Mutating a nanobody against a DUF995 protein

The target is a bacterial DUF995 domain-containing protein.

Target sequence: MIRKLFISNLLLLLAFGFTAAAQQRTVINSNYAKKKLLGRHMFSLQWISWKYFGRAYVRQKSGVLYLTGEQKGRGNDDYLKIDGVITEVNRYNFKFDGKVTTRVSHNNHGEPCVREGEMTFAITKRRKYWRLQQMQSPCGSETDYIDIYMRR

Starting nanobody, numbered sequentially rather than by an antibody scheme: QVQLQESGGGLVQAGGSLRLSCTTSGRTDDILAESWFRQAPGEEREFVGAIWVDSGFTDYADSVKGRFTISRDNAKNTFYLQMNSLKTEDTAVYYCAALVFDEDSDDGLSDYWGQGTQVTVSS

Every structure and effect on binding here is a computational prediction, not a measurement.

Round 1. Problem: A33L in CDR1 and G108A in CDR3 enlarge small residues whose contacts are unknown, since the starting binder cannot be reliably placed on the target. What is the predicted effect on binding? Solution: Negative. The variant has no clear placement either, so contacts offer no explanation. The starting design remains the incumbent, the best so far and the basis for the next mutations.

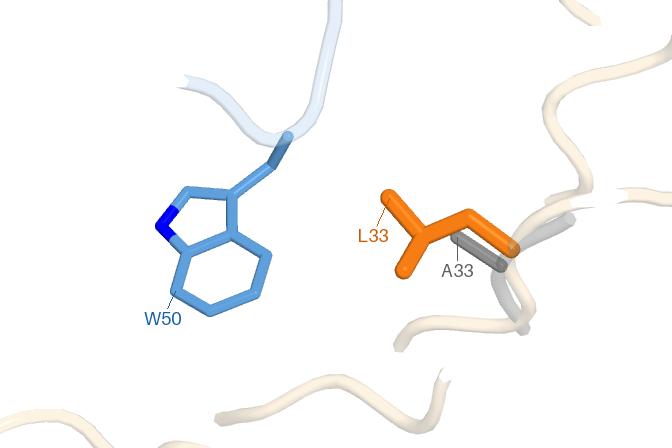
A33L near target Trp50, with the old side chain gray, the new one orange and target residues blue. These views use one predicted model apiece and draw its polar contacts as dashes; a bond that most other predictions lack is treated as absent in the text.

Round 2. Problem: A33V and, in CDR2, S55T put beta-branched side chains at positions with no established contacts. Are they likely to strengthen binding? Solution: Yes, likely, and this variant becomes the incumbent. Binder Val33 rests against target Trp50, while binder Thr55 hydrogen-bonds to target Gln46 and touches target Tyr145. The added methyl groups may improve the fit against these rings, though neither mutation is tested alone.

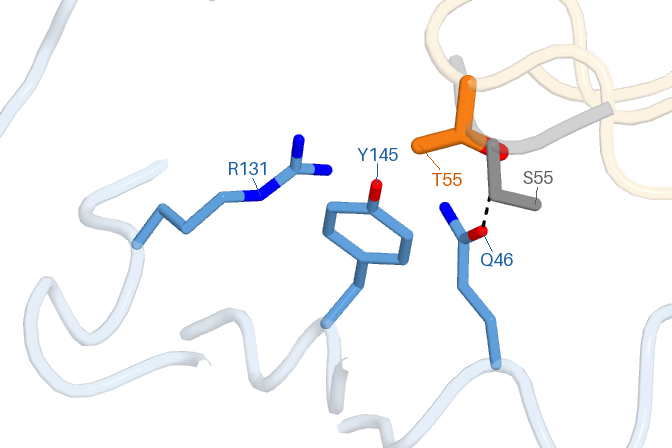
S55T with target Gln46, Arg131 and Tyr145.

Round 3. Problem: Binder Asp54 hydrogen-bonds to target Gln46 and Tyr129 and forms a salt bridge with target Arg131. Binder Glu103 lies against target Arg151 and Arg152, and binder Gly108 grazes target Met42. Is a variant with D54A, E103M and G108A worth synthesizing for tighter binding? Solution: No, it is predicted to bind far worse, with no dependable placement. Losing the aspartate's polar bonds is a plausible cause, but the other mutations may contribute.

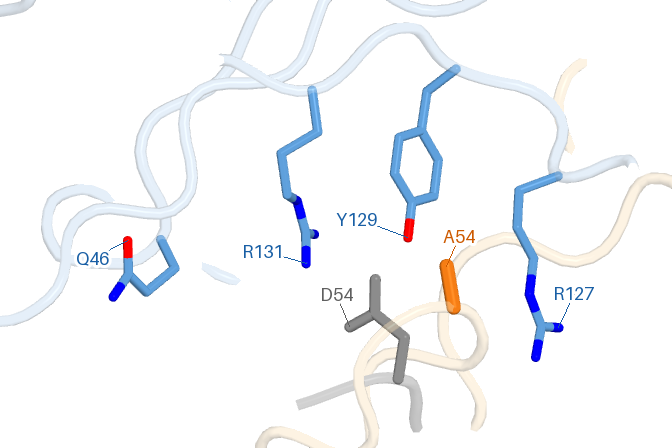
D54A with target Gln46, Arg127, Tyr129 and Arg131.

Round 4. Problem: E103Y replaces the glutamate beside target Arg151 and Arg152 with an aromatic residue. Is it an upgrade over the incumbent? Solution: No, it is a predicted sideways move and is not kept. Binder Tyr103 retains those neighbors and reaches target Lys128, while binder Asp104 gains a salt bridge to target Arg152. These gains may only offset the loss of negative charge beside a basic patch.

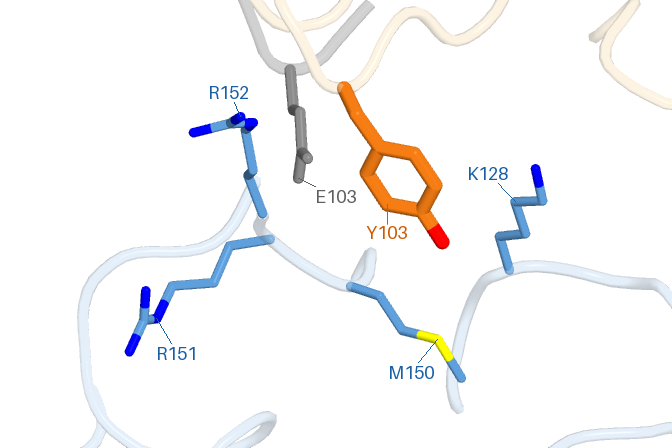
E103Y with target Lys128, Met150, Arg151 and Arg152.

Round 5. Problem: Binder Phe101 in CDR3 sits against target Met42 and Tyr149. Does F101R weaken or strengthen the grip? Solution: It greatly weakens the predicted grip, leaving no clear binding mode. Arginine probably suits this nonpolar surface poorly, and it brings positive charge toward an already basic region.

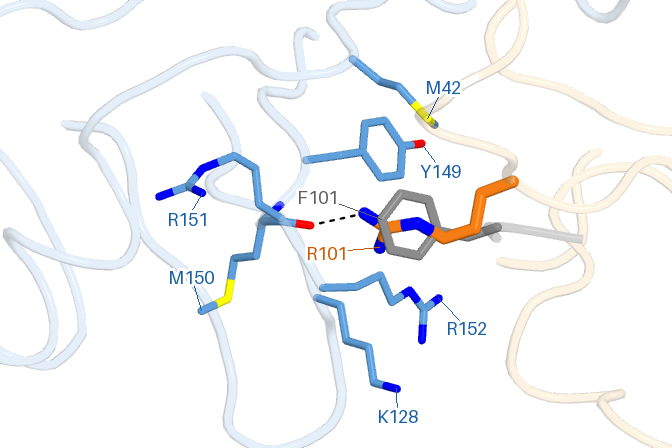
F101R with target Met42, Lys128, Tyr149 and nearby residues.

Round 6. Problem: D54S shortens the partner of target Gln46, Tyr129 and Arg131. L99W enlarges a CDR3 residue touching target Lys51, and F101G removes the ring against target Met42 and Tyr149. Which way does affinity move? Solution: Sharply downward, by prediction, and the binder's position becomes uncertain. Giving up a salt bridge and aromatic packing together could explain this, although the individual effects cannot be separated.

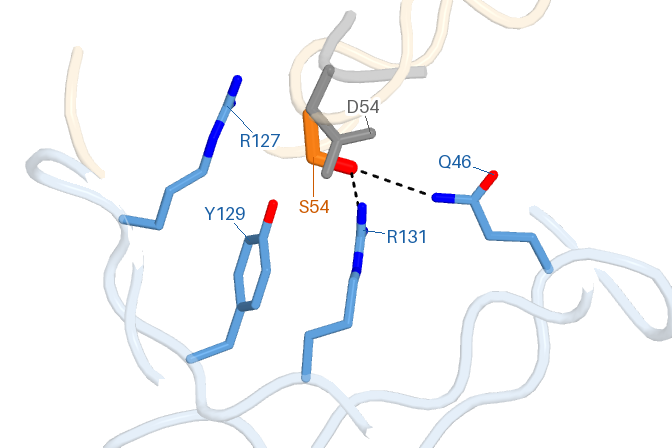
D54S with target Gln46, Arg127, Tyr129 and Arg131.

Round 7. Problem: V33I changes the residue on target Trp50, W52L the CDR2 ring against target Gln46, Trp50 and Phe53, and L99R the neighbor of target Lys51. What is the expected effect on binding? Solution: Strongly negative. No reliable complex emerges. Leucine may cover the aromatic patch less well than tryptophan, and arginine may repel the lysine.

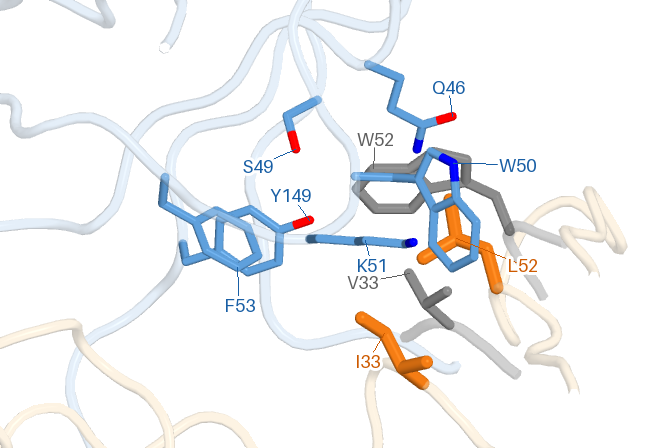
W52L and V33I with target Gln46, Trp50, Lys51, Phe53 and nearby residues.

Round 8. Problem: D30L removes a CDR1 salt bridge to target Lys128, and D54P removes the carboxylate engaging target Gln46, Tyr129 and Arg131. Is the pair likely to strengthen binding? Solution: No, it is predicted to weaken it severely. The variant finds no settled position, perhaps because it loses complementary charges or because proline distorts CDR2.

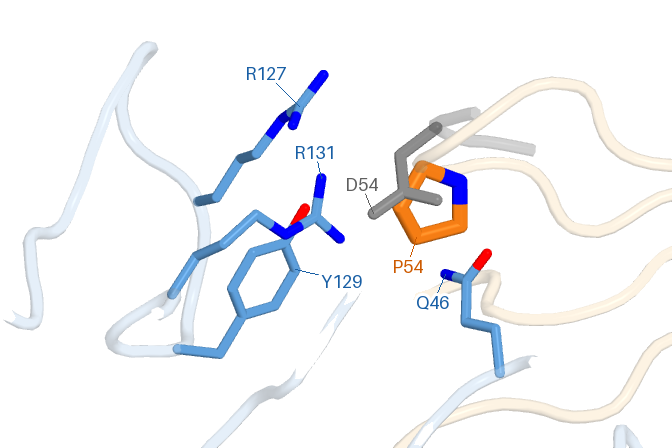
D54P in superimposed designs, with target Gln46, Arg127, Tyr129 and Arg131.

Round 9. Problem: Binder Leu32 in CDR1 touches target Phe53 and Tyr149. Binder Phe57 in CDR2 meets target Gln46, Trp47 and Tyr145, and binder Glu103 meets target Arg151 and Arg152. Is a variant with L32I, F57L and E103Y worth making? Solution: Yes, it is predicted to bind better and becomes the incumbent. Binder Ile32 and Tyr103 keep the same partners, while binder Leu57 loses target Tyr145, so the contacts do not explain the gain. Since E103Y alone looks neutral, the benefit probably involves the other mutations or the combination.

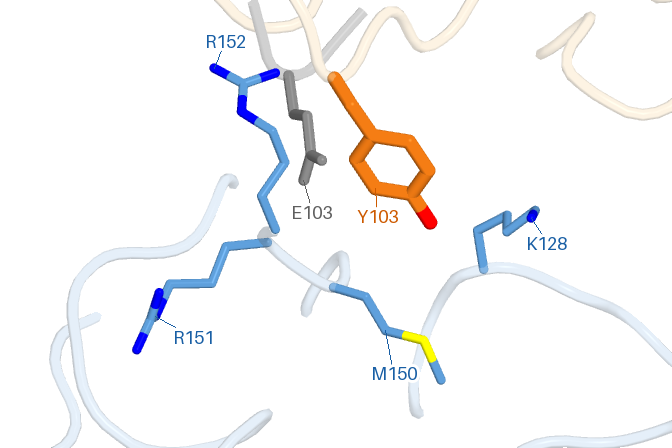
E103Y with target Lys128, Met150, Arg151 and Arg152.

Round 10. Problem: A50I enlarges a CDR2 residue against target Trp50, and L109F enlarges a CDR3 residue against target Met42 and Phe53. Is this an upgrade over the incumbent? Solution: No, it is a large predicted downgrade, without a trustworthy placement. Either site may already be too snug for extra bulk.

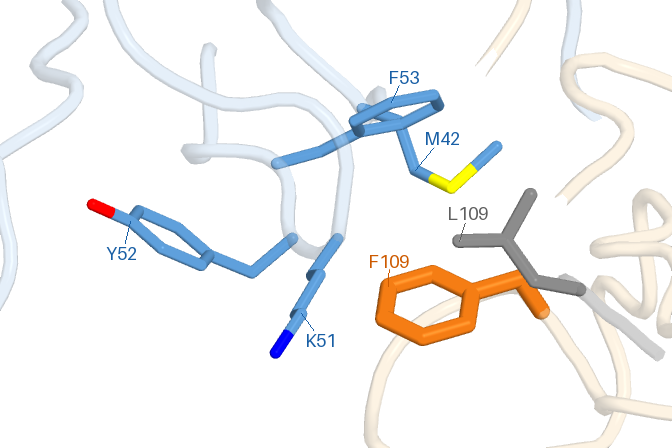
L109F with target Met42, Lys51, Tyr52 and Phe53.

Round 11. Problem: The incumbent's Phe101 contacts target Met42, Lys128 and Tyr149. Does F101E loosen or tighten the grip? Solution: It loosens the modelled grip. Binder Glu101 keeps only target Met42. Since arginine also does poorly here, the position seems to need nonpolar packing more than either charge.

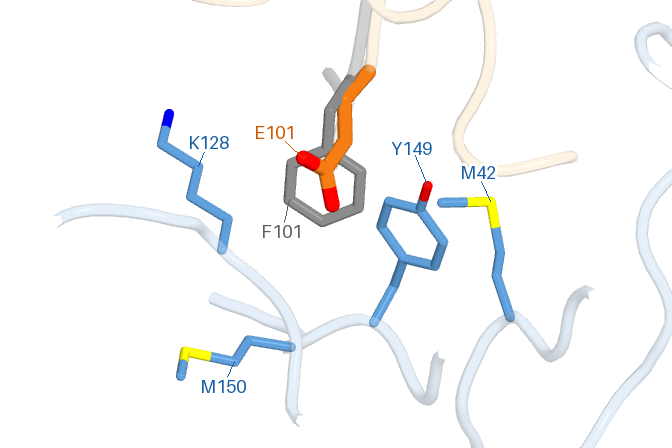
F101E with target Met42, Lys128, Tyr149 and Met150.

Round 12. Problem: I31V trims a CDR1 residue that makes no consistent contact with the target. Which way does affinity move? Solution: Nowhere much; predicted affinity stays put, and the incumbent stands. Binder Val31 also has no lasting contact, which probably explains the tolerance. A hydrogen bond appears between binder Asp59 and target Trp50 without evident benefit.

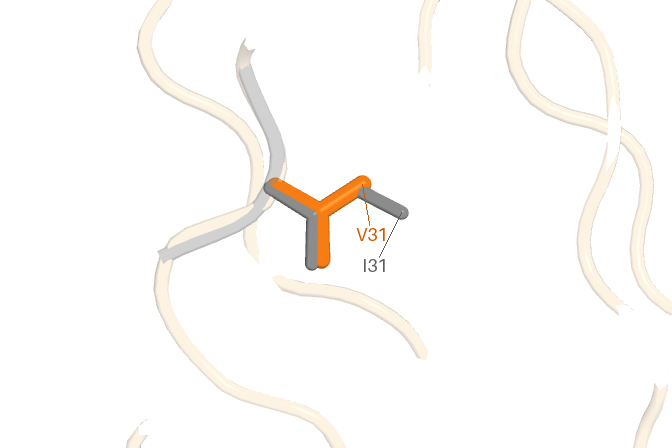
I31V, with no target residue near enough to draw.

Round 13. Problem: D54E lengthens the acid bonded to target Gln46, Tyr129 and Arg131, close to target Asp147. D104W replaces a CDR3 residue that only brushes target Arg152. What is the computed effect on binding? Solution: Strongly negative, with no convincing arrangement of the complex. Charge alone may not suffice at binder position 54, where a longer side chain could misalign the bonds or approach the target's aspartate. The bulky tryptophan could also be responsible.

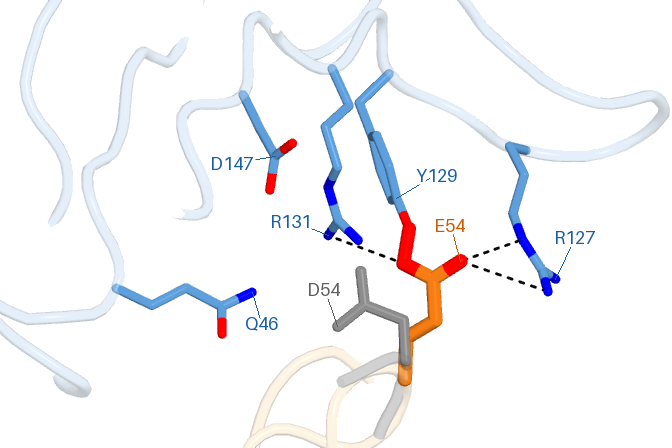
D54E with target Gln46, Arg127, Tyr129, Arg131 and Asp147.

Round 14. Problem: D54N neutralizes the partner of target Arg131 while roughly keeping its shape, and G108Y adds a ring where glycine skims target Met42. Are they likely to strengthen binding? Solution: No, much weaker binding is expected, and the binder has no defined position. Asparagine cannot make the salt bridge, and tyrosine may crowd or reshape CDR3; either could account for the loss.

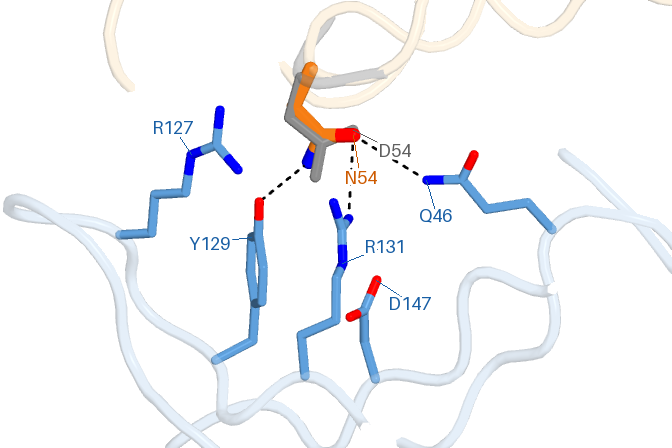
D54N with target Gln46, Arg127, Tyr129, Arg131 and Asp147.

Round 15. Problem: I32W enlarges the residue on target Phe53 and Tyr149, Y103M removes the ring beside target Arg151 and Arg152, and L109Y enlarges the residue on target Met42 and Phe53. Is this variant worth synthesizing? Solution: No, its predicted binding is far worse, and its placement is unresolved. Large rings converging on target Phe53 may overfill that space, though no mutation is isolated.

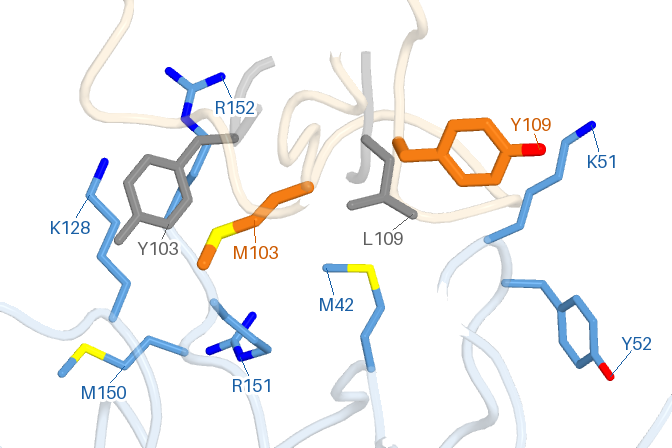
Y103M and L109Y with target Met42, Lys51, Tyr52, Arg151, Arg152 and nearby residues.

Round 16. Problem: Binder Asp107 in CDR3 makes only glancing contact with target Met42 and Arg55. Is D107Y an upgrade over the incumbent? Solution: Yes, it is a predicted upgrade and is kept. Binder Tyr107 hydrogen-bonds to target Arg40, including its backbone, and lies against target Arg40, His41, Met42, Arg55 and Arg151. Its ring probably covers surface that aspartate cannot reach, while still offering a polar hydroxyl.

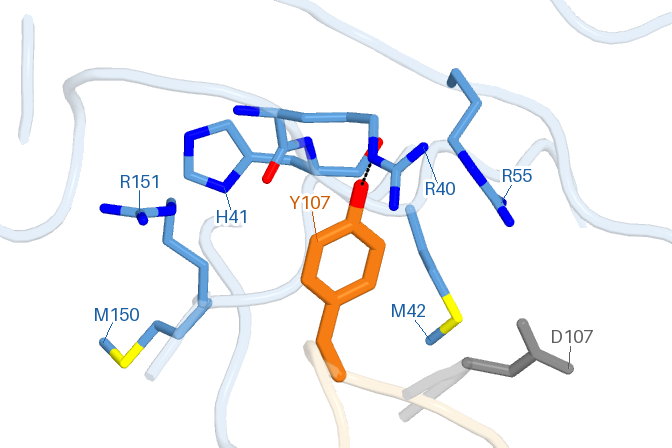
D107Y in superimposed designs, with target Arg40, His41, Met42, Arg55, Met150 and Arg151.

The best design comes from round 16 and carries L32I, A33V, S55T, F57L, E103Y and D107Y. It is predicted to bind far better than the start, with moderate confidence in the modelled interface.

Final sequence: QVQLQESGGGLVQAGGSLRLSCTTSGRTDDIIVESWFRQAPGEEREFVGAIWVDTGLTDYADSVKGRFTISRDNAKNTFYLQMNSLKTEDTAVYYCAALVFDYDSDYGLSDYWGQGTQVTVSS

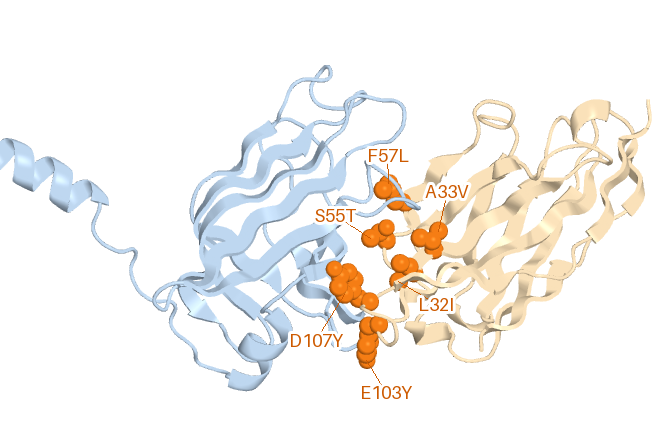
The final complex, with the target pale blue, the binder pale orange and side chains that differ from the start as orange spheres.

The predictions favor a binder that fits closely around the target's nonpolar residues. Target Trp50 is met by binder Val33, Ala50, Trp52 and Asp59, along with framework Phe37 and Phe47. The patch of target Met42, Phe53 and Tyr149 suits medium aliphatic side chains at binder positions 32 and 109 and phenylalanine at 101.

For polar contacts, they favor binder Asp54 facing target Gln46, Tyr129 and Arg131, with binder Thr55 and Leu57 alongside. Tyrosine at binder position 107, reaching the strand around target Arg40, is the only gain traced to a single mutation. Binder position 103 accepts glutamate or tyrosine, and neighboring Asp104 pairs with target Arg152.

The predictions argue against a charge at binder position 101. They also discourage replacing binder Asp54 or Trp52 and adding bulk at binder positions 32, 50 or 109, though those warnings rest on mutations made in combination.